The target is a phosphoribosyltransferase family protein from Larsenimonas rhizosphaerae.

Target sequence: MKQPLPMDHVFSPFLYDEDIAWLIVRFKHHADFRAGHNLFRLLEGHLYKVSDADSPALLPVPSHVSRCRERGFDPVCWLAQRVARRLAWPLLEAHKRRATPRQQQLTRAGRVKNQRQVFEVPDMTGKTVWLFDDVMTTGATLGSLAQACRARGACRVNALTLARTPASHESASMAAPPRRTP

Starting minibinder sequence: SEELADFLFNKTRDAYKAGKLTSKEMNDFGDETHDLLTELEDAKGGKEKEAVAKKMEALLARLEKAINR

Modelled complex:
């Protein structure tokens, strides 16, 4: 059995079905900003369900530079900015940490398999942090970011994603669009 | 109109890909276009929609100046 995700709560209102996947692919890979607008308006309709009085903040999963160049923008950041504005939550910033020369040597030598993504996050003391990503699959990236937030003092770590795959469905709150509700 | 919003989105993207806008500029114009399209979609009557369309035309003019600087 896989380990439980290190988030206290996960809110993912949509399943990653054919229609949601089409919008996400158009936005992320084809710079279709109308698809991005439509995705946010869908998500916005469910944000009333995400309420938190305990010093909430939104922390998007950071993109990396090569994806930004290829697509010409950061889709997760674009969505996160609008979500944070709608919720009136502070928007925080995480960064991917460079692998040290020793870490690079260990990976090349095969002594460390598939090193976890390591994140640098701001001080989280006393905060309820809501991590943000567009799609949750296994939750591995969100899990790594959650661990970094807890190491920096976060009291609670939740996740907000637009969609989730069926493999992650078991642990998430769900509110599908009317046409997509089973 | 929604057609003008689509034009603004596409022109912003194409200009960024052509190296005529920075990442920040692309995001800022995209953000403004998103806000105006939201305002248009939420508008209750023709006067409100016309006012939004005028804002979109002004945004297009600003975008064209940024592209051609």
């Amino acid at each position: 059995m896989k380990q439980p995700l290190p988030m206290d709560h996960v809110f993912s209102p949509f399943l990653y079905d054919e229609d949601i996947a089409w919008l996400i692919v158009r936005f992320k890979h084809h710079a279709d900003f109308r698809a991005g607008h439509n995705l946010f308006r869908l998500l916005e309709g469910h944000l009333y369900k995400v309420s938190d009085a305990d010093s909430p903040a939104l922390l998007p999963v950071p993109s990396h530079v090569s994806r930004c160049r290829e697509r010409g923008f950061d889709p997760v950041c674009w969505l996160a900015q609008r979500v944070a504005r709608r919720l009136a939550w502070p928007l925080l910033e995480a960064h991917k940490r460079r692998a040290t020369p020793r870490q690079q040597q260990l990976t090349r030598a095969g002594r460390v398999k598939n090193q976890r993504q390591v994140f640098e996050v701001p001080d989280m003391t006393g905060k309820t942090v809501w991590l943000f990503d567009d799609v949750m699959t296994t939750g591995a990236t969100l899990g790594s970011l959650a661990q970094a937030c807890r190491a920096r003092g976060a009291c609670r770590v939740n996740a907000l994603t637009l969609a989730r795959t069926p493999a992650s469905h078991e642990s998430a709150s769900m509110a599908a669009p009317p046409r997509r509700t089973p | 109109s929604e057609e003008l919003a689509d034009f603004l989105f596409n022109k912003t993207r194409d200009a960024y890909k052509a190296g005529k806008l920075t990442s920040k500029e692309m995001n800022d114009f995209g953000d403004e276009t998103h806000d105006l399209l939201t305002e248009l979609e939420d508008a209750k009557g023709g006067k409100e929609k016309e006012a939004v369309a005028k804002k979109m035309e002004a945004l297009l003019a600003r975008l064209e100046k940024a592209i051609n600087r």

All structures and binding effects here are computed predictions, not experimental findings.

## Mutant 1: L37->Q

Q: What happens to binding if we go with L37->Q?

A: Predicted binding gets much weaker. L37, on the binder's second helix, packs against target R34 and H37. With glutamine there, the model cannot place the binder reliably. A polar amide is probably a poor partner for the arginine stem and histidine ring that leucine covers. The starting design remains the parent sequence.

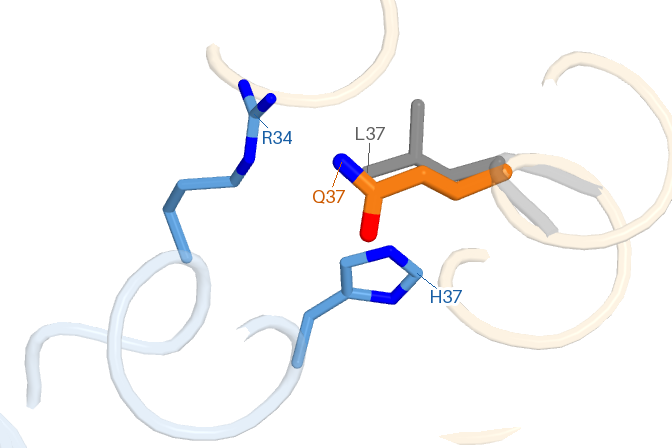
L37->Q overlaid on the parent's pose near target R34 and H37, with the old side chain gray, the new one orange and target residues blue. Dashes in these pictures mark polar contacts in a single prediction; only those that persist from model to model count as bonds in the text.

## Mutant 2: L37->F + E41->R

Q: Give a verdict on L37->F + E41->R: tighter, looser, or the same?

A: Much looser, by prediction, with no dependable bound structure. One helical turn beyond L37, binder E41 packs against and hydrogen-bonds to target H37, and forms a salt bridge with target R41. Arginine would turn that attraction into repulsion, but this mutant cannot separate its effect from the phenylalanine's. Neither substitution is kept.

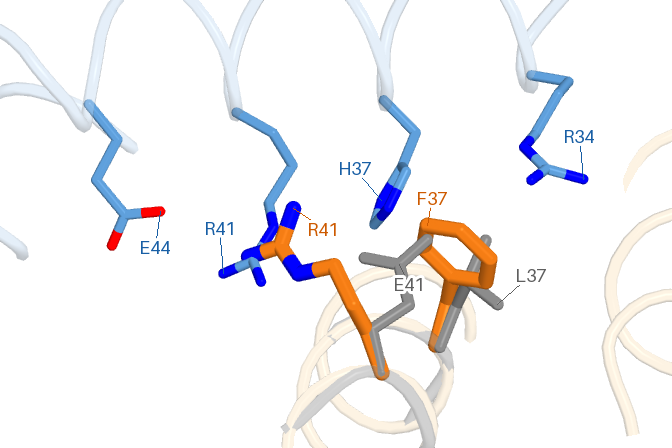
L37->F + E41->R overlaid on the parent's pose near target R34, H37, R41 and E44.

## Mutant 3: S23->A

Q: Is S23->A a gain, a loss, or neutral for binding?

A: A predicted gain. S23, on the binder's second helix, only grazes target loop residue G72, and alanine makes no persistent contact here. The contacts do not explain the improvement, though alanine's preference for helices may contribute. This mutant becomes the parent sequence.

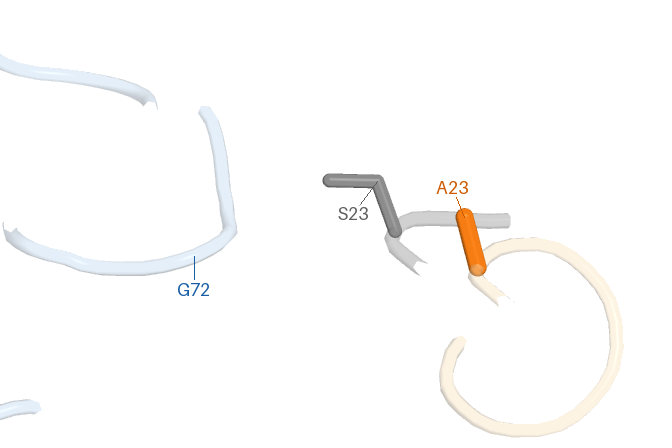
S23->A beside target G72.

## Mutant 4: E2->S + D42->N

Q: How does binding respond to E2->S + D42->N?

A: It is predicted to weaken. On the binder's first helix, E2 gives up a salt bridge with target R34, which serine hardly reaches. On the second, D42 trades its salt bridge with target R41 for a hydrogen bond, while binder T38 gains packing against that arginine. Removing acids opposite positive residues plausibly costs attraction, although neither substitution can be blamed individually. Both are dropped.

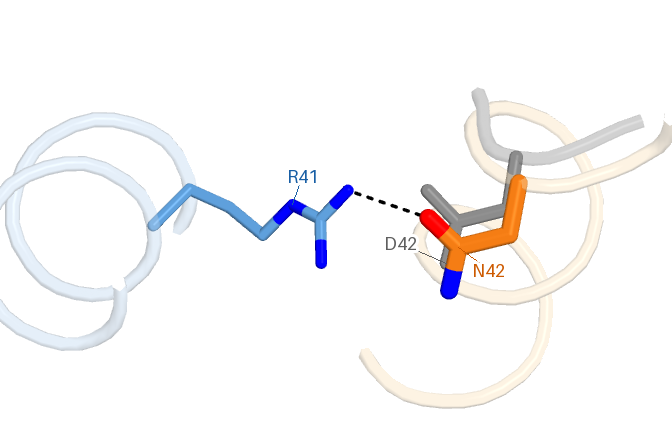
D42->N beside target R41.

## Mutant 5: E41->L

Q: Does E41->L make binding tighter, looser, or the same?

A: Much looser in the model. The binder's glutamate hydrogen-bonds to target H37 and pairs with target R41, whereas leucine just brushes them. This suggests that the position needs a polar tip able to accept hydrogen bonds. The parent sequence keeps E41.

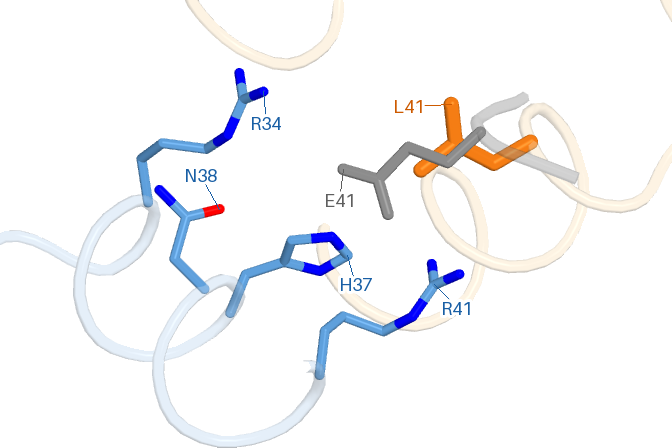
E41->L among target R34, H37, N38 and R41.

## Mutant 6: E2->D + D6->K

Q: Label E2->D + D6->K as a gain, a loss, or neutral.

A: A large predicted loss. Binder E2 and D6 both form salt bridges with target R34, and the mutant has no trustworthy pose. Aspartate shortens one acid, while lysine reverses the other's charge. Repulsion from R34 is a plausible cause, but the substitutions are not separated here. Neither carries forward.

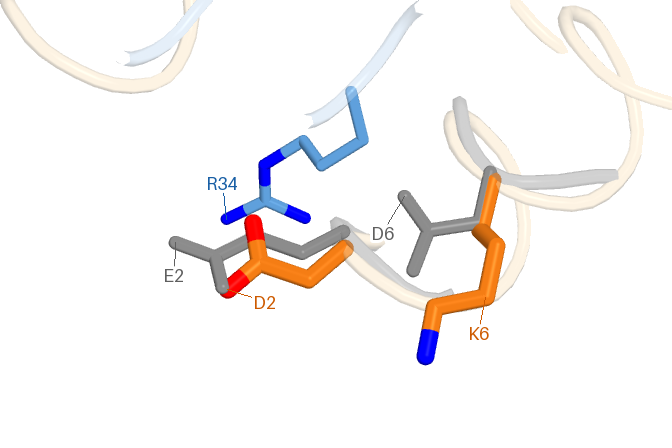
E2->D + D6->K overlaid on the parent's pose near target R34.

## Mutant 7: L37->R

Q: What happens to binding with L37->R?

A: Computed binding falls sharply, and the binder's placement becomes uncertain. Arginine replaces leucine's nonpolar contact with target R34 and H37 with a positive charge in an already basic region. Together with the glutamine result, this suggests that the position favors a hydrophobic side chain. L37 stays.

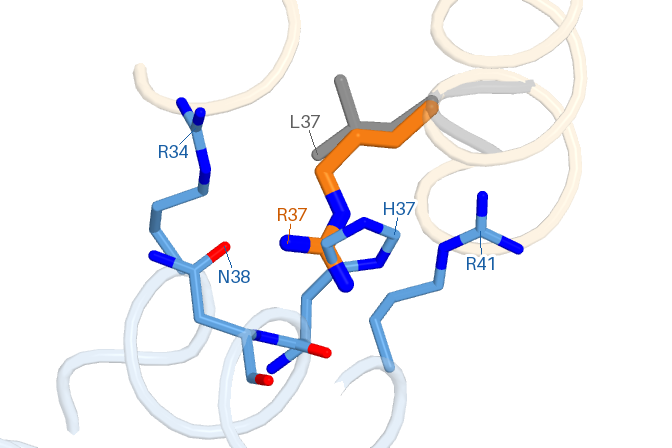
L37->R overlaid on the parent's pose near target R34, H37, N38 and R41.

## Mutant 8: N27->Q + T38->S

Q: What is the verdict on N27->Q + T38->S: tighter, looser, or the same?

A: Tighter, as modelled. Both positions lie on the binder's second helix. N27 has no lasting target contact, while the longer glutamine lightly touches target F33, G72, F73 and W78. Binder residue 38 skims target H37 and R41 as either threonine or serine. Extra reach toward the aromatic patch may help, but the credit belongs to the pair. Both join the parent sequence.

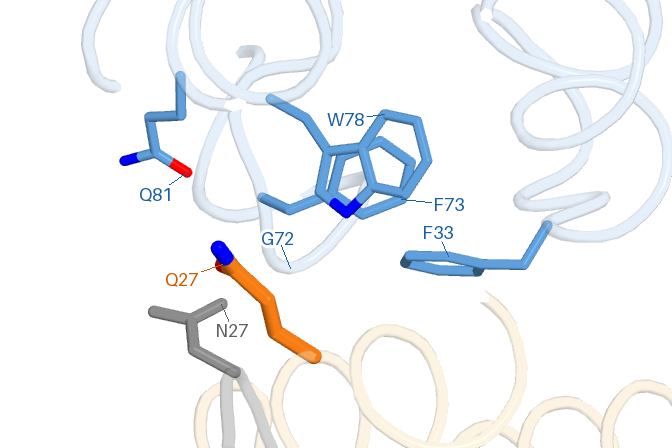
N27->Q near target F33, G72, F73, W78 and Q81.

## Mutant 9: E41->K

Q: Does E41->K count as a gain, a loss, or neutral?

A: A large loss is predicted, and no convincing pose emerges. Binder E41 supplies a hydrogen bond to target H37 and a salt bridge to target R41. Lysine cannot accept hydrogen bonds and probably repels the arginine. The parent sequence is unchanged.

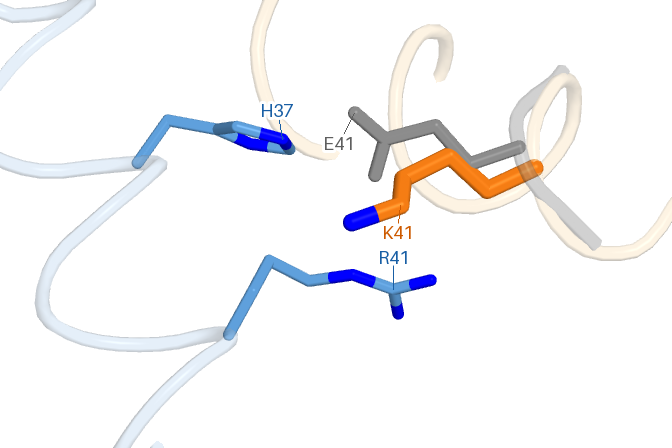
E41->K overlaid on the parent's pose near target H37 and R41.

## Mutant 10: F9->W + D31->E

Q: What does F9->W + D31->E do to binding?

A: Predicted binding gets weaker. On the binder's first helix, tryptophan retains F9's packing against target F33 and R34 and adds H37. On the second, D31's hydrogen bond to target W78 and salt bridge with R82 disappear. Glutamate instead lies against target R82 and R85, pairing with R85.

Elsewhere, binder Y16 gains packing on target G72, binder E41 gains it on target H37, and binder R13 is no longer close to the like-charged target R26. These apparent benefits may not offset losing the W78 bond, though either substitution could be responsible. Both are discarded.

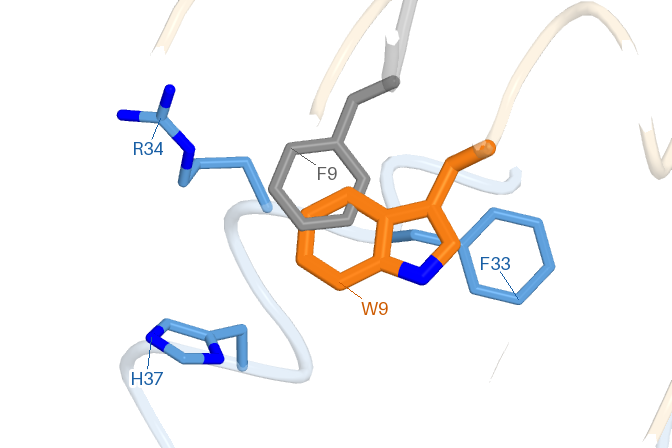
F9->W beside target F33, R34 and H37.

## Mutant 11: Y16->F

Q: Is binding tighter, looser, or the same with Y16->F?

A: Much looser, according to the prediction, with no reliable pose. The substitution removes only a hydroxyl from the binder's first helix, and Y16 has no consistent target contact in this parent sequence. The contacts therefore leave the drop unexplained. Tyrosine is retained.

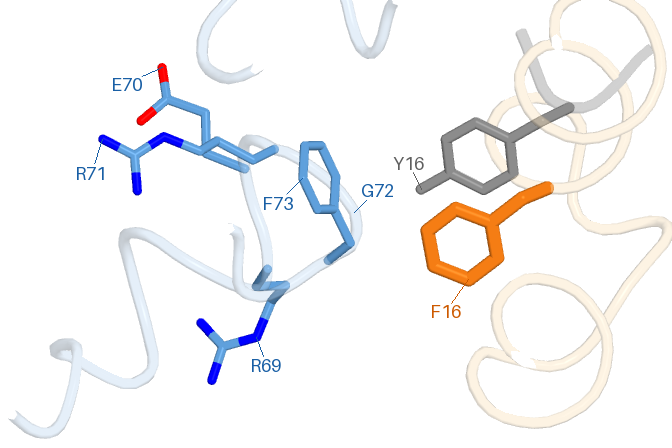
Y16->F near target R69, E70, R71, G72 and F73.

## Mutant 12: D31->S

Q: Label D31->S as a gain, a loss, or neutral.

A: A computed gain. Serine preserves the binder's hydrogen bond to target W78 and replaces the salt bridge with target R82 with a hydrogen bond. Binder F9 also picks up packing on target H37, and binder Y16 on target A31. A small polar group may let the helices settle more closely, so an acid is apparently unnecessary here. This mutant is the new parent sequence.

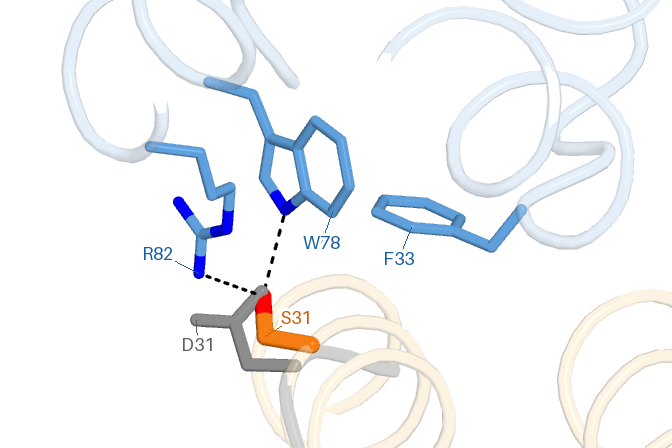
D31->S near target F33, W78 and R82.

## Mutant 13: S31->T + E41->Q

Q: What happens to binding if we try S31->T + E41->Q?

A: Very little; predicted binding is roughly unchanged. Binder T31 keeps the hydrogen bond to target W78 but loses the one to R82. Binder Q41 hydrogen-bonds to target H37 and R41, giving up the salt bridge. A neutral amide seems able to stand in for glutamate, at least in this combination. The parent sequence stays as it is.

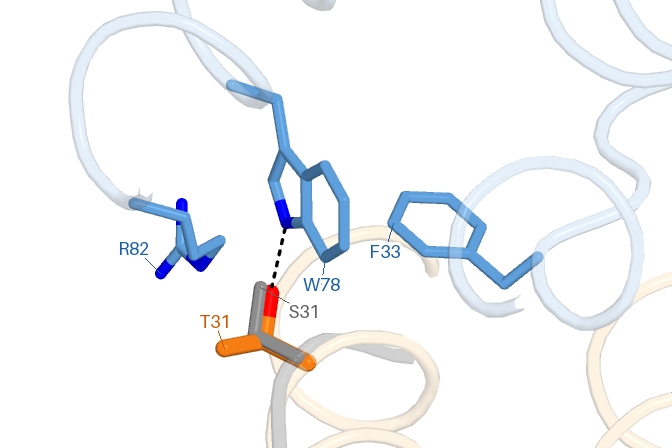
S31->T near target F33, W78 and R82.

## Mutant 14: Y16->F

Q: Give a verdict on Y16->F in the current parent sequence: tighter, looser, or the same?

A: About the same, by prediction. Either ring packs against target A31, although binder Q27 loses its hydrogen bond to the target G72 backbone and its packing on F73. This parent differs from that of mutant 11 only by D31->S, so tolerance at binder position 16 may depend on how the rest of the interface sits. Y16 stays.

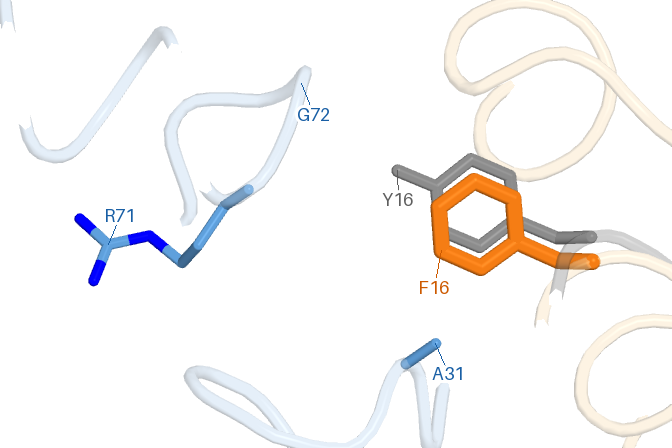
Y16->F near target A31, R71 and G72.

## Mutant 15: D6->G

Q: Is D6->G a gain, a loss, or neutral?

A: A large modelled loss. Glycine removes the binder's salt bridge from this position to target R34, and binder L37 stops packing against that arginine too. D6 may hold R34 in place for the leucine, and glycine may also loosen the first helix. The substitution is dropped.

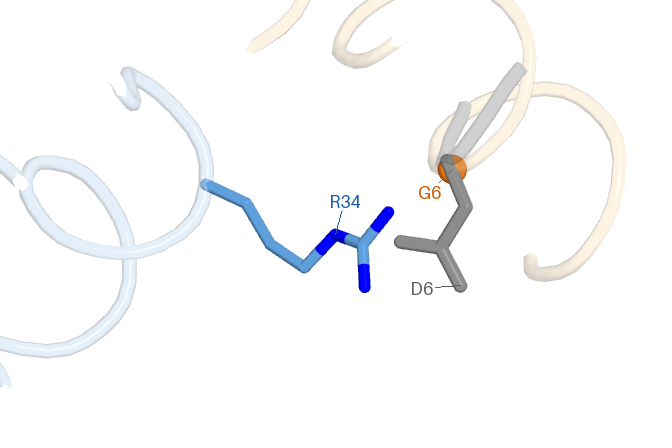
D6->G beside target R34.

## Mutant 16: L37->F

Q: How does binding change with L37->F alone?

A: It is expected to stay about level. Like leucine, the binder's phenylalanine packs against target R34 and H37, consistent with a preference for nonpolar side chains. This points toward E41->R as the problem in mutant 2, although the parent sequence has changed since then. L37 is kept.

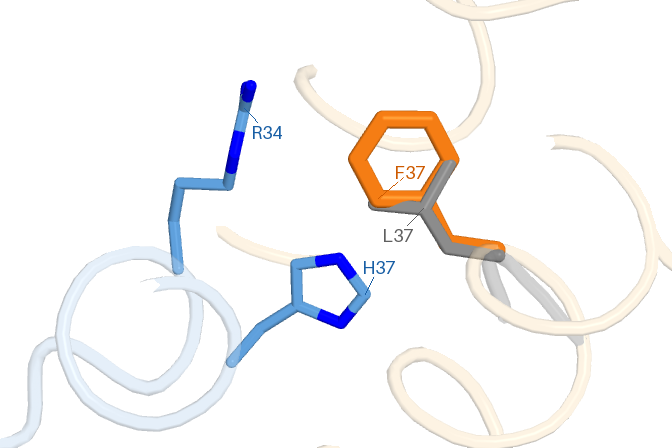
L37->F beside target R34 and H37.

## What the predictions favor

The best design is mutant 12, which carries S23->A + N27->Q + D31->S + T38->S. It is predicted to bind far better than the starting design, with a confidently modelled interface.

Final sequence: SEELADFLFNKTRDAYKAGKLTAKEMQDFGSETHDLLSELEDAKGGKEKEAVAKKMEALLARLEKAINR

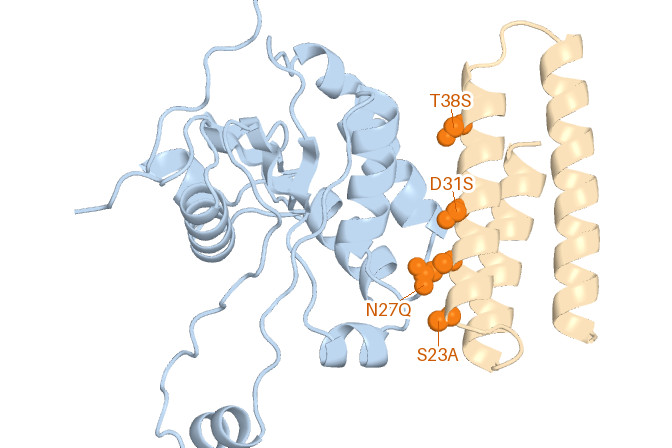
The final complex, with the target pale blue, the binder pale orange and side chains that differ from the start shown as orange spheres.

Around target R34, H37 and R41, the predictions favor nonpolar packing flanked by acids. Binder position 37 suits leucine or phenylalanine, and D6 supplies a salt bridge to target R34. Binder position 41 needs a hydrogen-bond acceptor, either glutamate or, as tested alongside T31, glutamine. Binder D42 also pairs with target R41.

Against target W78 and R82, the predictions favor a small hydrogen-bonding residue at binder position 31, with serine ahead of aspartate. Near the target's F33 and its G72–F73 loop, they favor binder A23 and Q27, the latter tested only together with S38. Binder F9, M26 and H34 provide further packing on the target's aromatic residues, though none is tested alone. Tyrosine is the safer choice at binder position 16.

The predictions argue against glutamine or arginine at binder position 37, leucine or a positive charge at 41, and removing the acid at 6. They also disfavor the combinations E2->S + D42->N and F9->W + D31->E.